Side-chain replacements in a nanobody designed against a glutaredoxin family protein

The target is a glutaredoxin family protein from Chloroflexota, possibly a single domain of it.

Target sequence: MSREVTLYTRSDCGLCNEAIEELWMLRGSLGFTLVSRNVDDDPALIERYNDVVPVIAVGDHVVAHAPIDFTNLRDALSAALG

Starting nanobody, numbered sequentially along the chain: QVQLVESGGALVQPGGSLRLSCAASGFTDSDYYLRWYRQAPGKEREWVAGMDTRAGWKSYEDSVKGRFTISRDDARNTVYLQMNSLKPEDTAVYYCNVLDGTEYWGQGTQVTVSS

In silico complex, binder last:
């Protein structure tokens, strides 16, 4: 399995810009594939994540969600990616 | 080595349109997070638009929503900023910026909107 990090976003999300920028910076040092998913495209994702977008996940494991603590994000991702 | 080259800046009348280009080369990956920034005289550089080139996710600063469109050509080595309904307050040097493990900047292209 490739090392994949999923960022769940929505179309009108001010906080998502900061999360995506941080993930693209971390991709270079941690070596993962970043995938973005817009929850507005899937009613099940809206129901699951509507109040906590942006969400950062590795597989089914939610690593962080809004409000995201960026000071610990690198270590949390590294641990989840194994 | 990574290079970012902006082009398309010009003098245009209010209500006009311009298309800026950012040619990105020297990246080992074919995908990256590309952003447009602008800086007006005497002001701080501000974010305008961004695009995750792999997922196609796009975002815009509130004052340009509905007027500016970020897009990528099929070759995936050039990203555009289509600017419509231009206003004098859009006057600035526009910079291309790429995130891919670190941050890269272009030299900027001047856009002037004046009657």

All structures and binding changes described here come from a model's predictions of each interface, and none is measured.

1. The replacement D52Y, in the nanobody's CDR2, is computed to be unfavorable. It exchanges a small acidic side chain for a large aromatic one. The model cannot place either the starting design or the mutant reliably on the target, so no particular contact can be blamed.

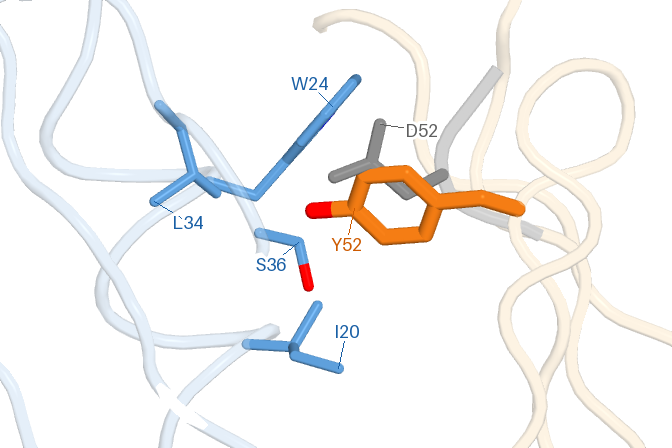
D52Y near target residues I20, W24, L34 and S36, with the old side chain in gray, the new one in orange and the target's residues in blue. These views use one predicted model apiece and draw its polar contacts as dashes; only those that persist from model to model count as bonds in the text.

2. A mutant combining Y32S in CDR1 with T102R in CDR3 is predicted to bind more weakly than the starting design. One replacement removes an aromatic ring and the other adds a positive charge. The binding position remains uncertain, and their effects cannot be separated.

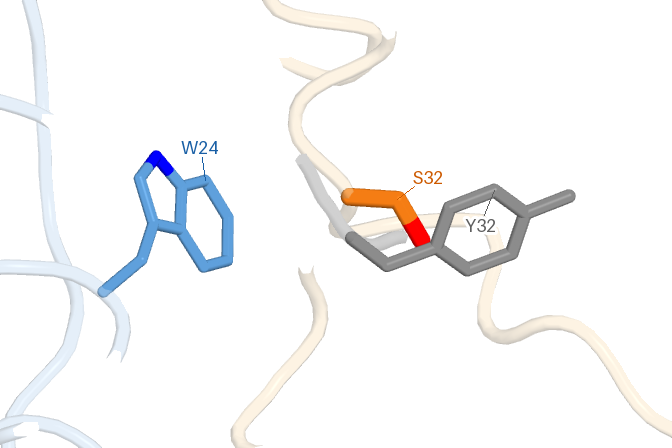
Y32S with target residue W24.

3. Two CDR1 replacements, Y33I and R35K, are together computed to be unfavorable. Isoleucine lacks tyrosine's ring and hydroxyl, while lysine keeps arginine's charge but offers fewer hydrogen bonds. Either loss could matter, though there are no dependable contacts to show which.

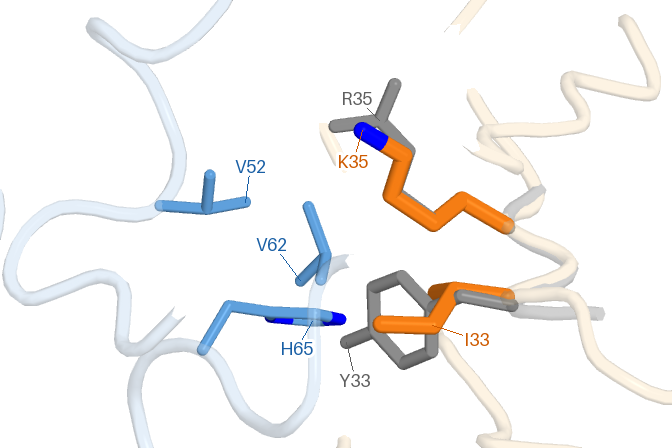
Y33I and R35K near target residues V52, V62 and H65, with the earlier nanobody overlaid on the mutant's pose.

4. With D29E and D31Y, both in CDR1, the nanobody is predicted to bind more weakly. The first lengthens an acidic side chain, and the second turns one into a bulky aromatic. The complex is again too uncertain to explain the result.

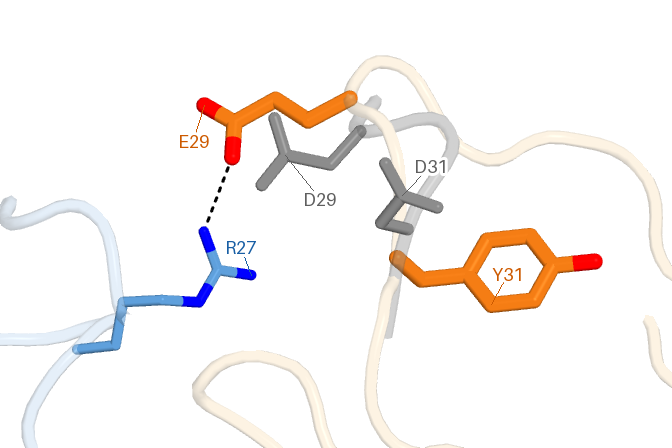
D31Y and D29E with target residue R27.

5. On its own, Y33W is computed to be unfavorable. This CDR1 position stays aromatic, but its ring system grows and its hydroxyl disappears. Both mutants lacking Y33 fare worse than the start, which suggests a preference for tyrosine, although neither gives a trustworthy structure.

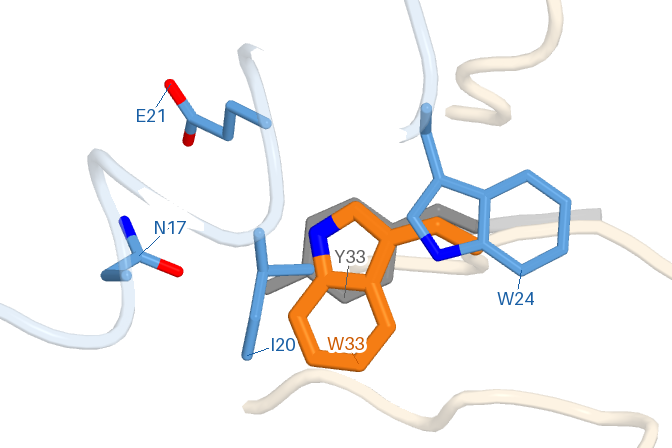
Y33W among target residues N17, I20, E21 and W24.

6. The pairing of Y32F in CDR1 with L99K in CDR3 is predicted to bind more weakly. It removes a hydroxyl at one site and puts a charge in place of a hydrophobic side chain at the other. The model settles on no clear arrangement, leaving the cause open.

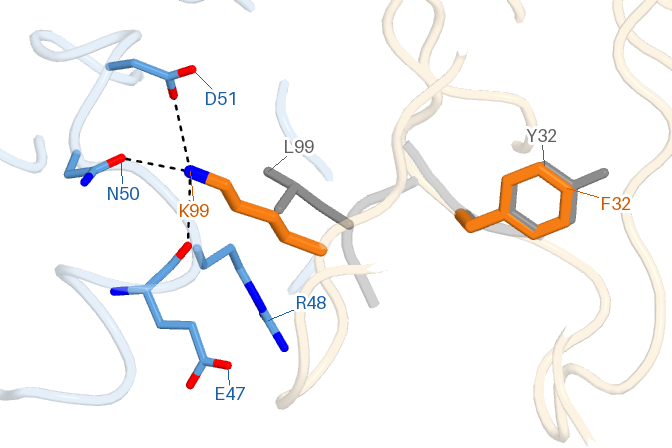
L99K and Y32F near target residues E47, R48, N50 and D51, with the earlier nanobody overlaid on the mutant's pose.

7. T102V, in CDR3, leaves predicted binding essentially unchanged. Valine has nearly the shape of threonine, with a methyl group in place of the hydroxyl. The placement on the target is still unresolved, and the replacement is not kept.

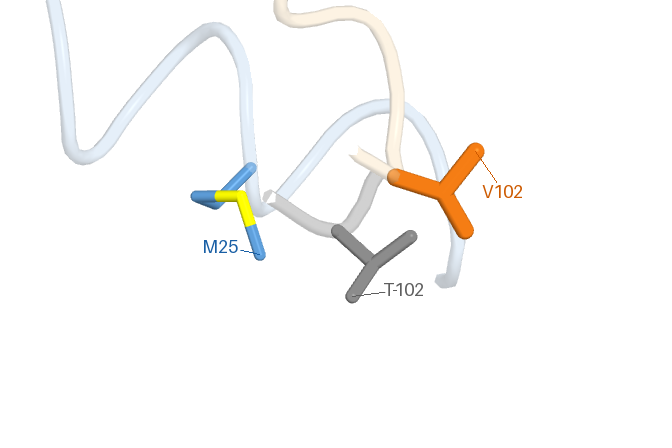
T102V with target residue M25.

8. The mutant carrying D52F in CDR2 and L99I in CDR3 is computed to be unfavorable. As with D52Y, a ring takes the place of the acid at position 52. The two results are consistent with a dislike of aromatics there, but the second replacement and an unreliable structure limit that inference. The starting sequence remains the best design so far.

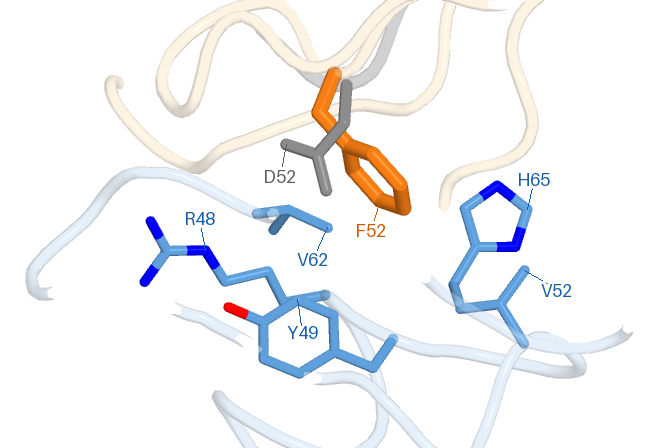
D52F near target residues R48, Y49, V52, V62 and H65, with the earlier nanobody overlaid on the mutant's pose.

9. With Y32F in CDR1 and A55S in CDR2, the nanobody is predicted to bind much more tightly. The model now places it with some confidence, against the target helix bearing W24 and the neighboring strand. Nanobody S55 rests against S36 on that strand, a plausible match of two small polar side chains, while F32 only grazes target W24. Y32F also appears in the weaker mutant 6, but with a different partner, so neither replacement can take the credit alone. Both are carried forward.

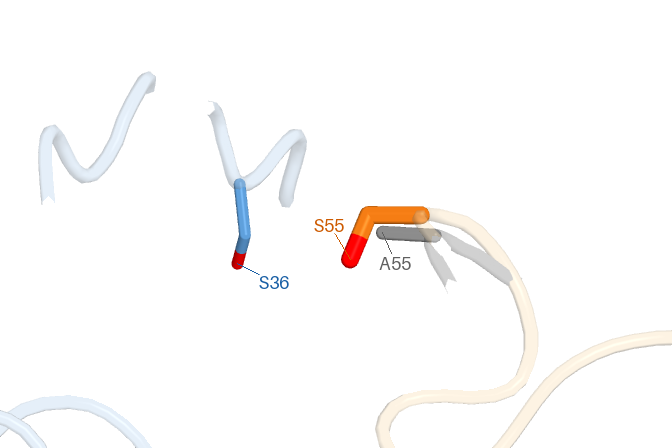
A55S with target residue S36.

10. D52E, made on this new background, is computed to be favorable. Like the aspartate, the glutamate lies against target I20 and W24 and forms hydrogen bonds with target W24 and S36. Elsewhere, nanobody R35 loses its packing against target E21, and nanobody W57 loses a hydrogen bond to target T9. The contacts alone do not explain the gain, though the extra methylene may let the carboxylate reach its partners more comfortably. E52 joins the best design so far.

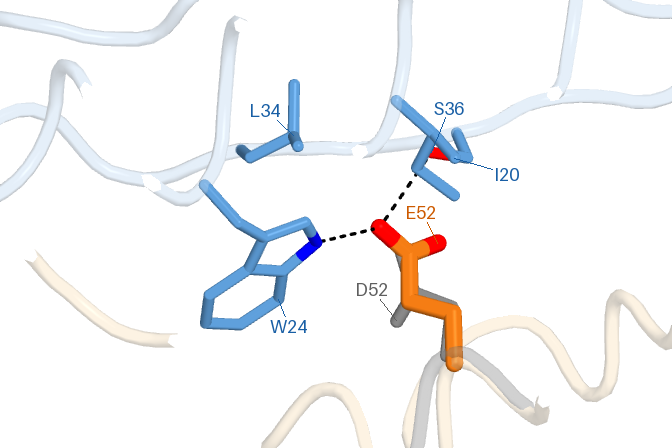
D52E among target residues I20, W24, L34 and S36.

11. The CDR1 replacement D31N is predicted to make the nanobody bind more tightly. Where the aspartate only brushes target W24, the asparagine sits fully against it. A neutral amide of the same size probably pays a smaller price for shedding water beside the indole ring. The gain comes despite the loss of a salt bridge between nanobody D29 and target R27. N31 is retained, and this mutant becomes the best design so far.

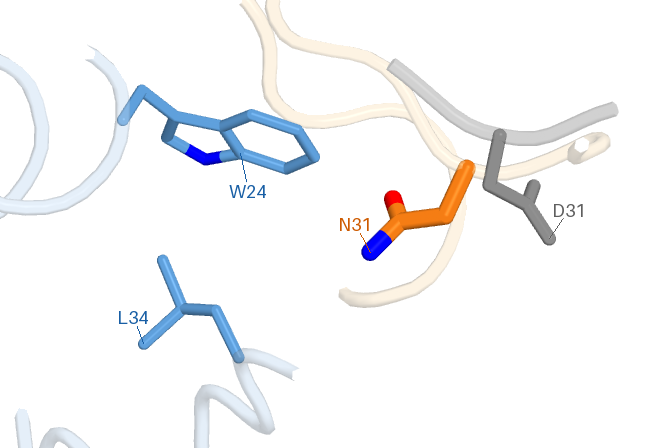
D31N with target residues W24 and L34.

12. G101K, in CDR3, is computed to be strongly unfavorable. The glycine's backbone forms a hydrogen bond with the backbone of target W24, and the lysine keeps that bond while adding contact with target G28. Since the position loses no contact, the cause is uncertain. The loop may need glycine's flexibility, or there may be too little room for a side chain so close to the helix.

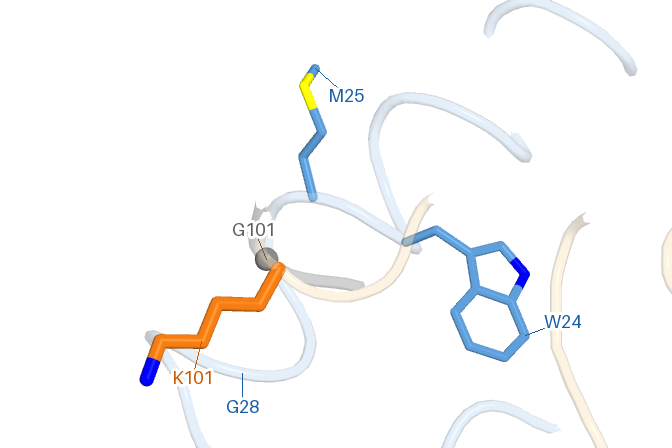
G101K with target residues W24, M25 and G28.

13. The E52P mutant is predicted to bind far more weakly. In the best design so far, E52 touches target I20 and W24 and forms hydrogen bonds with target W24 and S36. With proline, the model can no longer position the nanobody reliably. Proline has no polar side chain to make those bonds and may also distort CDR2. Of the residues tried here, the two acids appear to suit the site best.

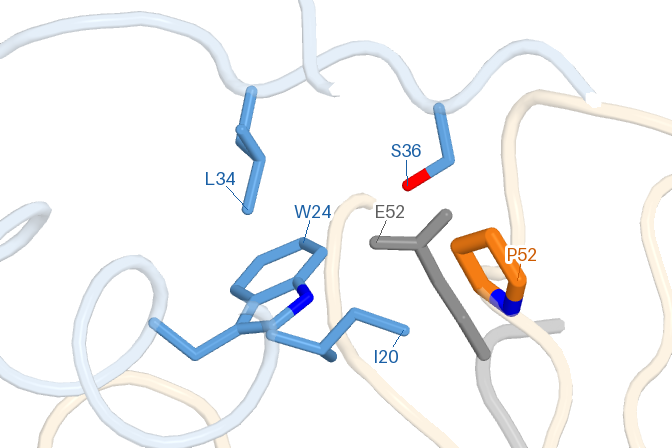
E52P with target residues I20, W24, L34 and S36.

14. Together, W57F in CDR2 and D100F in CDR3 are computed to be about neutral. F57 covers the same target residues as the tryptophan, namely T9, C16, N17 and I20, so a smaller ring seems able to serve. F100 stays against target W24 but cannot make the aspartate's salt bridge with target R27, while nanobody R35 regains its packing against target E21. Both replacements may be harmless, or their effects may cancel. Neither is adopted.

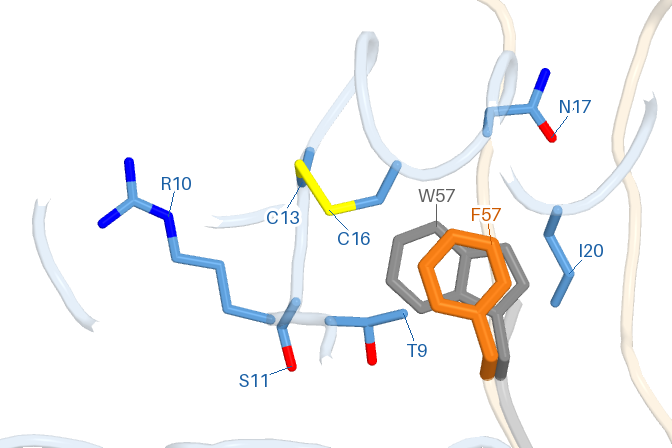
W57F with target residues T9, C13, C16, N17 and I20.

15. Combining L99R and G101P in CDR3 is computed to be highly unfavorable. Leucine lies across target E21, W24 and M25, whereas arginine keeps only the contact with M25. Proline, which has no backbone NH, loses the glycine's hydrogen bond to target W24 and merely skims target G28. A new hydrogen bond from nanobody Y33 to target E21 does not compensate. The loop seems to loosen its hold on the helix, though the blame cannot be divided between the two replacements.

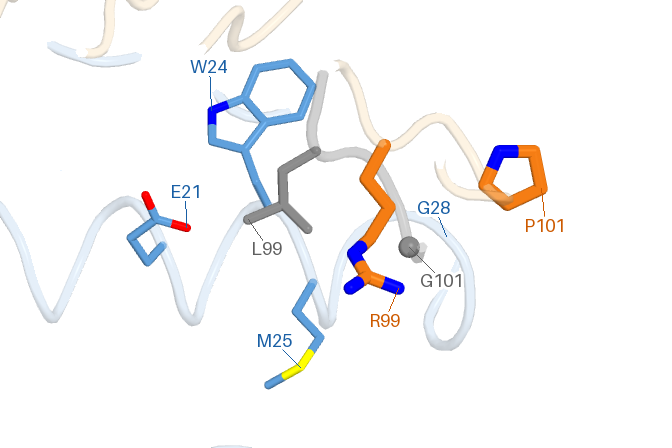
L99R and G101P with target residues E21, W24, M25 and G28.

16. R35P, at the end of CDR1, gives a mutant predicted to bind much more weakly. The arginine forms a salt bridge with target E21, which proline scarcely reaches. The interface also rearranges: nanobody Y37 gains a hydrogen bond to target E21, and nanobody W47 both contacts and hydrogen-bonds to target N17. Meanwhile, nanobody S55 parts from target S36, and nanobody W57 and S59 lose their hold on target N17. The missing charge pair is a likely cause, although proline may also disturb the nanobody's own backbone.

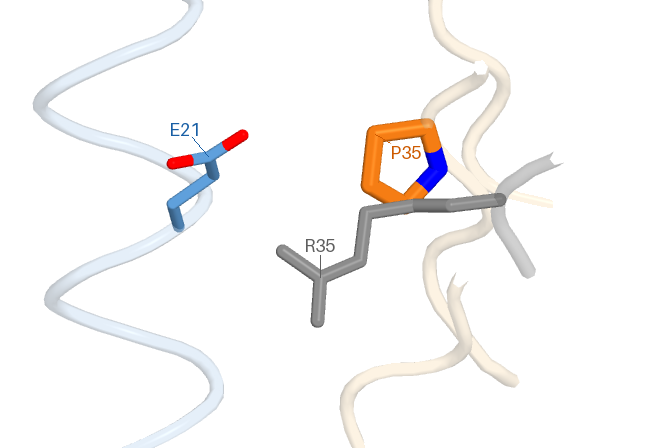
R35P with target residue E21.

17. In CDR1, N31M is computed to be strongly unfavorable. The asparagine rests against target W24, but with methionine the whole complex becomes uncertain. A hydrophobic side chain might seem a natural partner for tryptophan, yet methionine fares poorly, as does tyrosine in the double mutant 4. The position probably prefers a short, polar, uncharged residue.

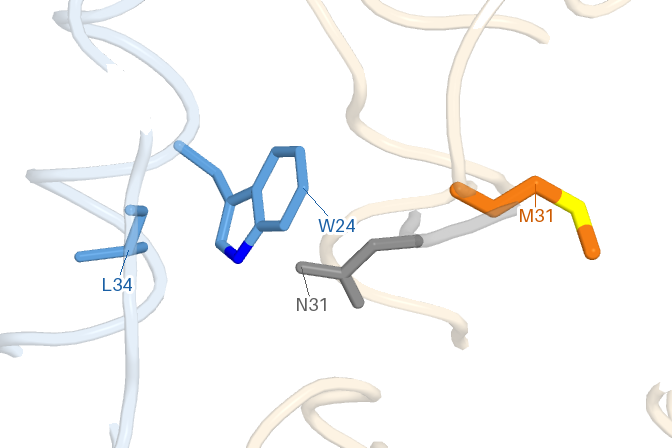
N31M with target residues W24 and L34, the mutant overlaid on the earlier design's pose.

18. L99I, in CDR3, makes no appreciable difference to predicted binding. Isoleucine meets the same target residues as leucine, E21, W24 and M25, which suggests that this patch accepts either branched hydrophobic shape. It also hints that D52F is the more costly replacement in mutant 8, although the backgrounds differ. Leucine stays.

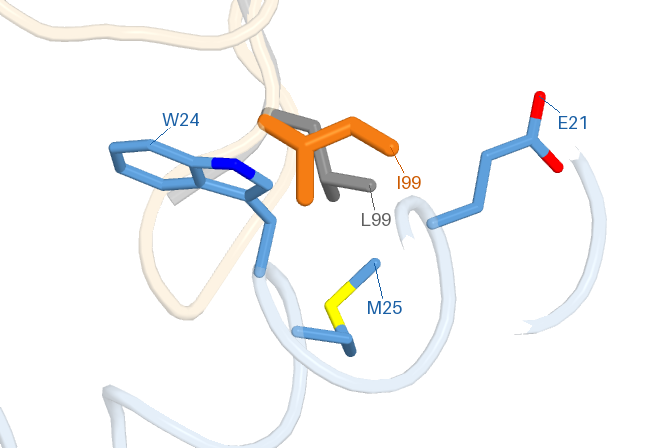
L99I with target residues E21, W24 and M25.

The best design overall is mutant 11, which carries D31N, Y32F, D52E and A55S. It is predicted to bind far more tightly than the starting nanobody, and its interface is modelled with moderate confidence.

Final sequence: QVQLVESGGALVQPGGSLRLSCAASGFTDSNFYLRWYRQAPGKEREWVAGMETRSGWKSYEDSVKGRFTISRDDARNTVYLQMNSLKPEDTAVYYCNVLDGTEYWGQGTQVTVSS

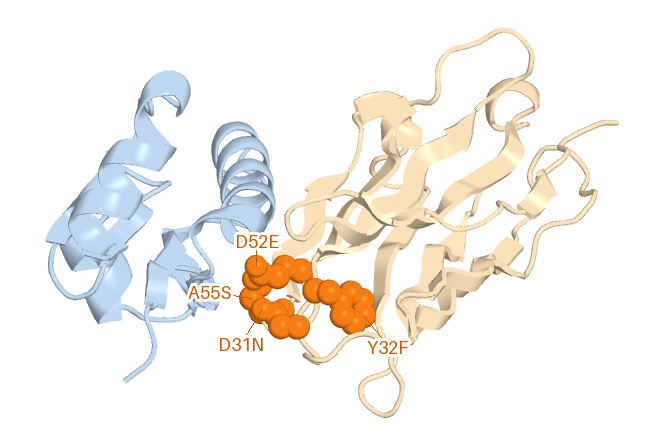
The whole final complex, with the target in pale blue, the nanobody in pale orange and the side chains that differ from the start as orange spheres.

The predictions favor a binder that surrounds target W24 and follows its helix from C16 to G28. Around that tryptophan, they favor a small neutral amide at nanobody position 31, leucine or isoleucine at 99, and glycine at 101 for a close backbone hydrogen bond. Nanobody Y33 covers target I20, E21 and W24 and forms a hydrogen bond with N17.

The favored polar partners are glutamate at nanobody position 52, bonding to target W24 and S36, and arginine at 35, paired with target E21. Nanobody S59 bonds to target N17, and an aromatic ring at 57 covers target T9, C16, N17 and I20. Serine at 55, beside target S36, and phenylalanine at 32 are supported only as a pair. Salt bridges to target R27, from nanobody position 29 or 100, appear less important.

The predictions argue against long or bulky side chains at nanobody position 31, aromatics or proline at 52, proline at 35, and replacing Y33 or G101. Positive charges at 99 also look unpromising, although they appear only alongside other replacements.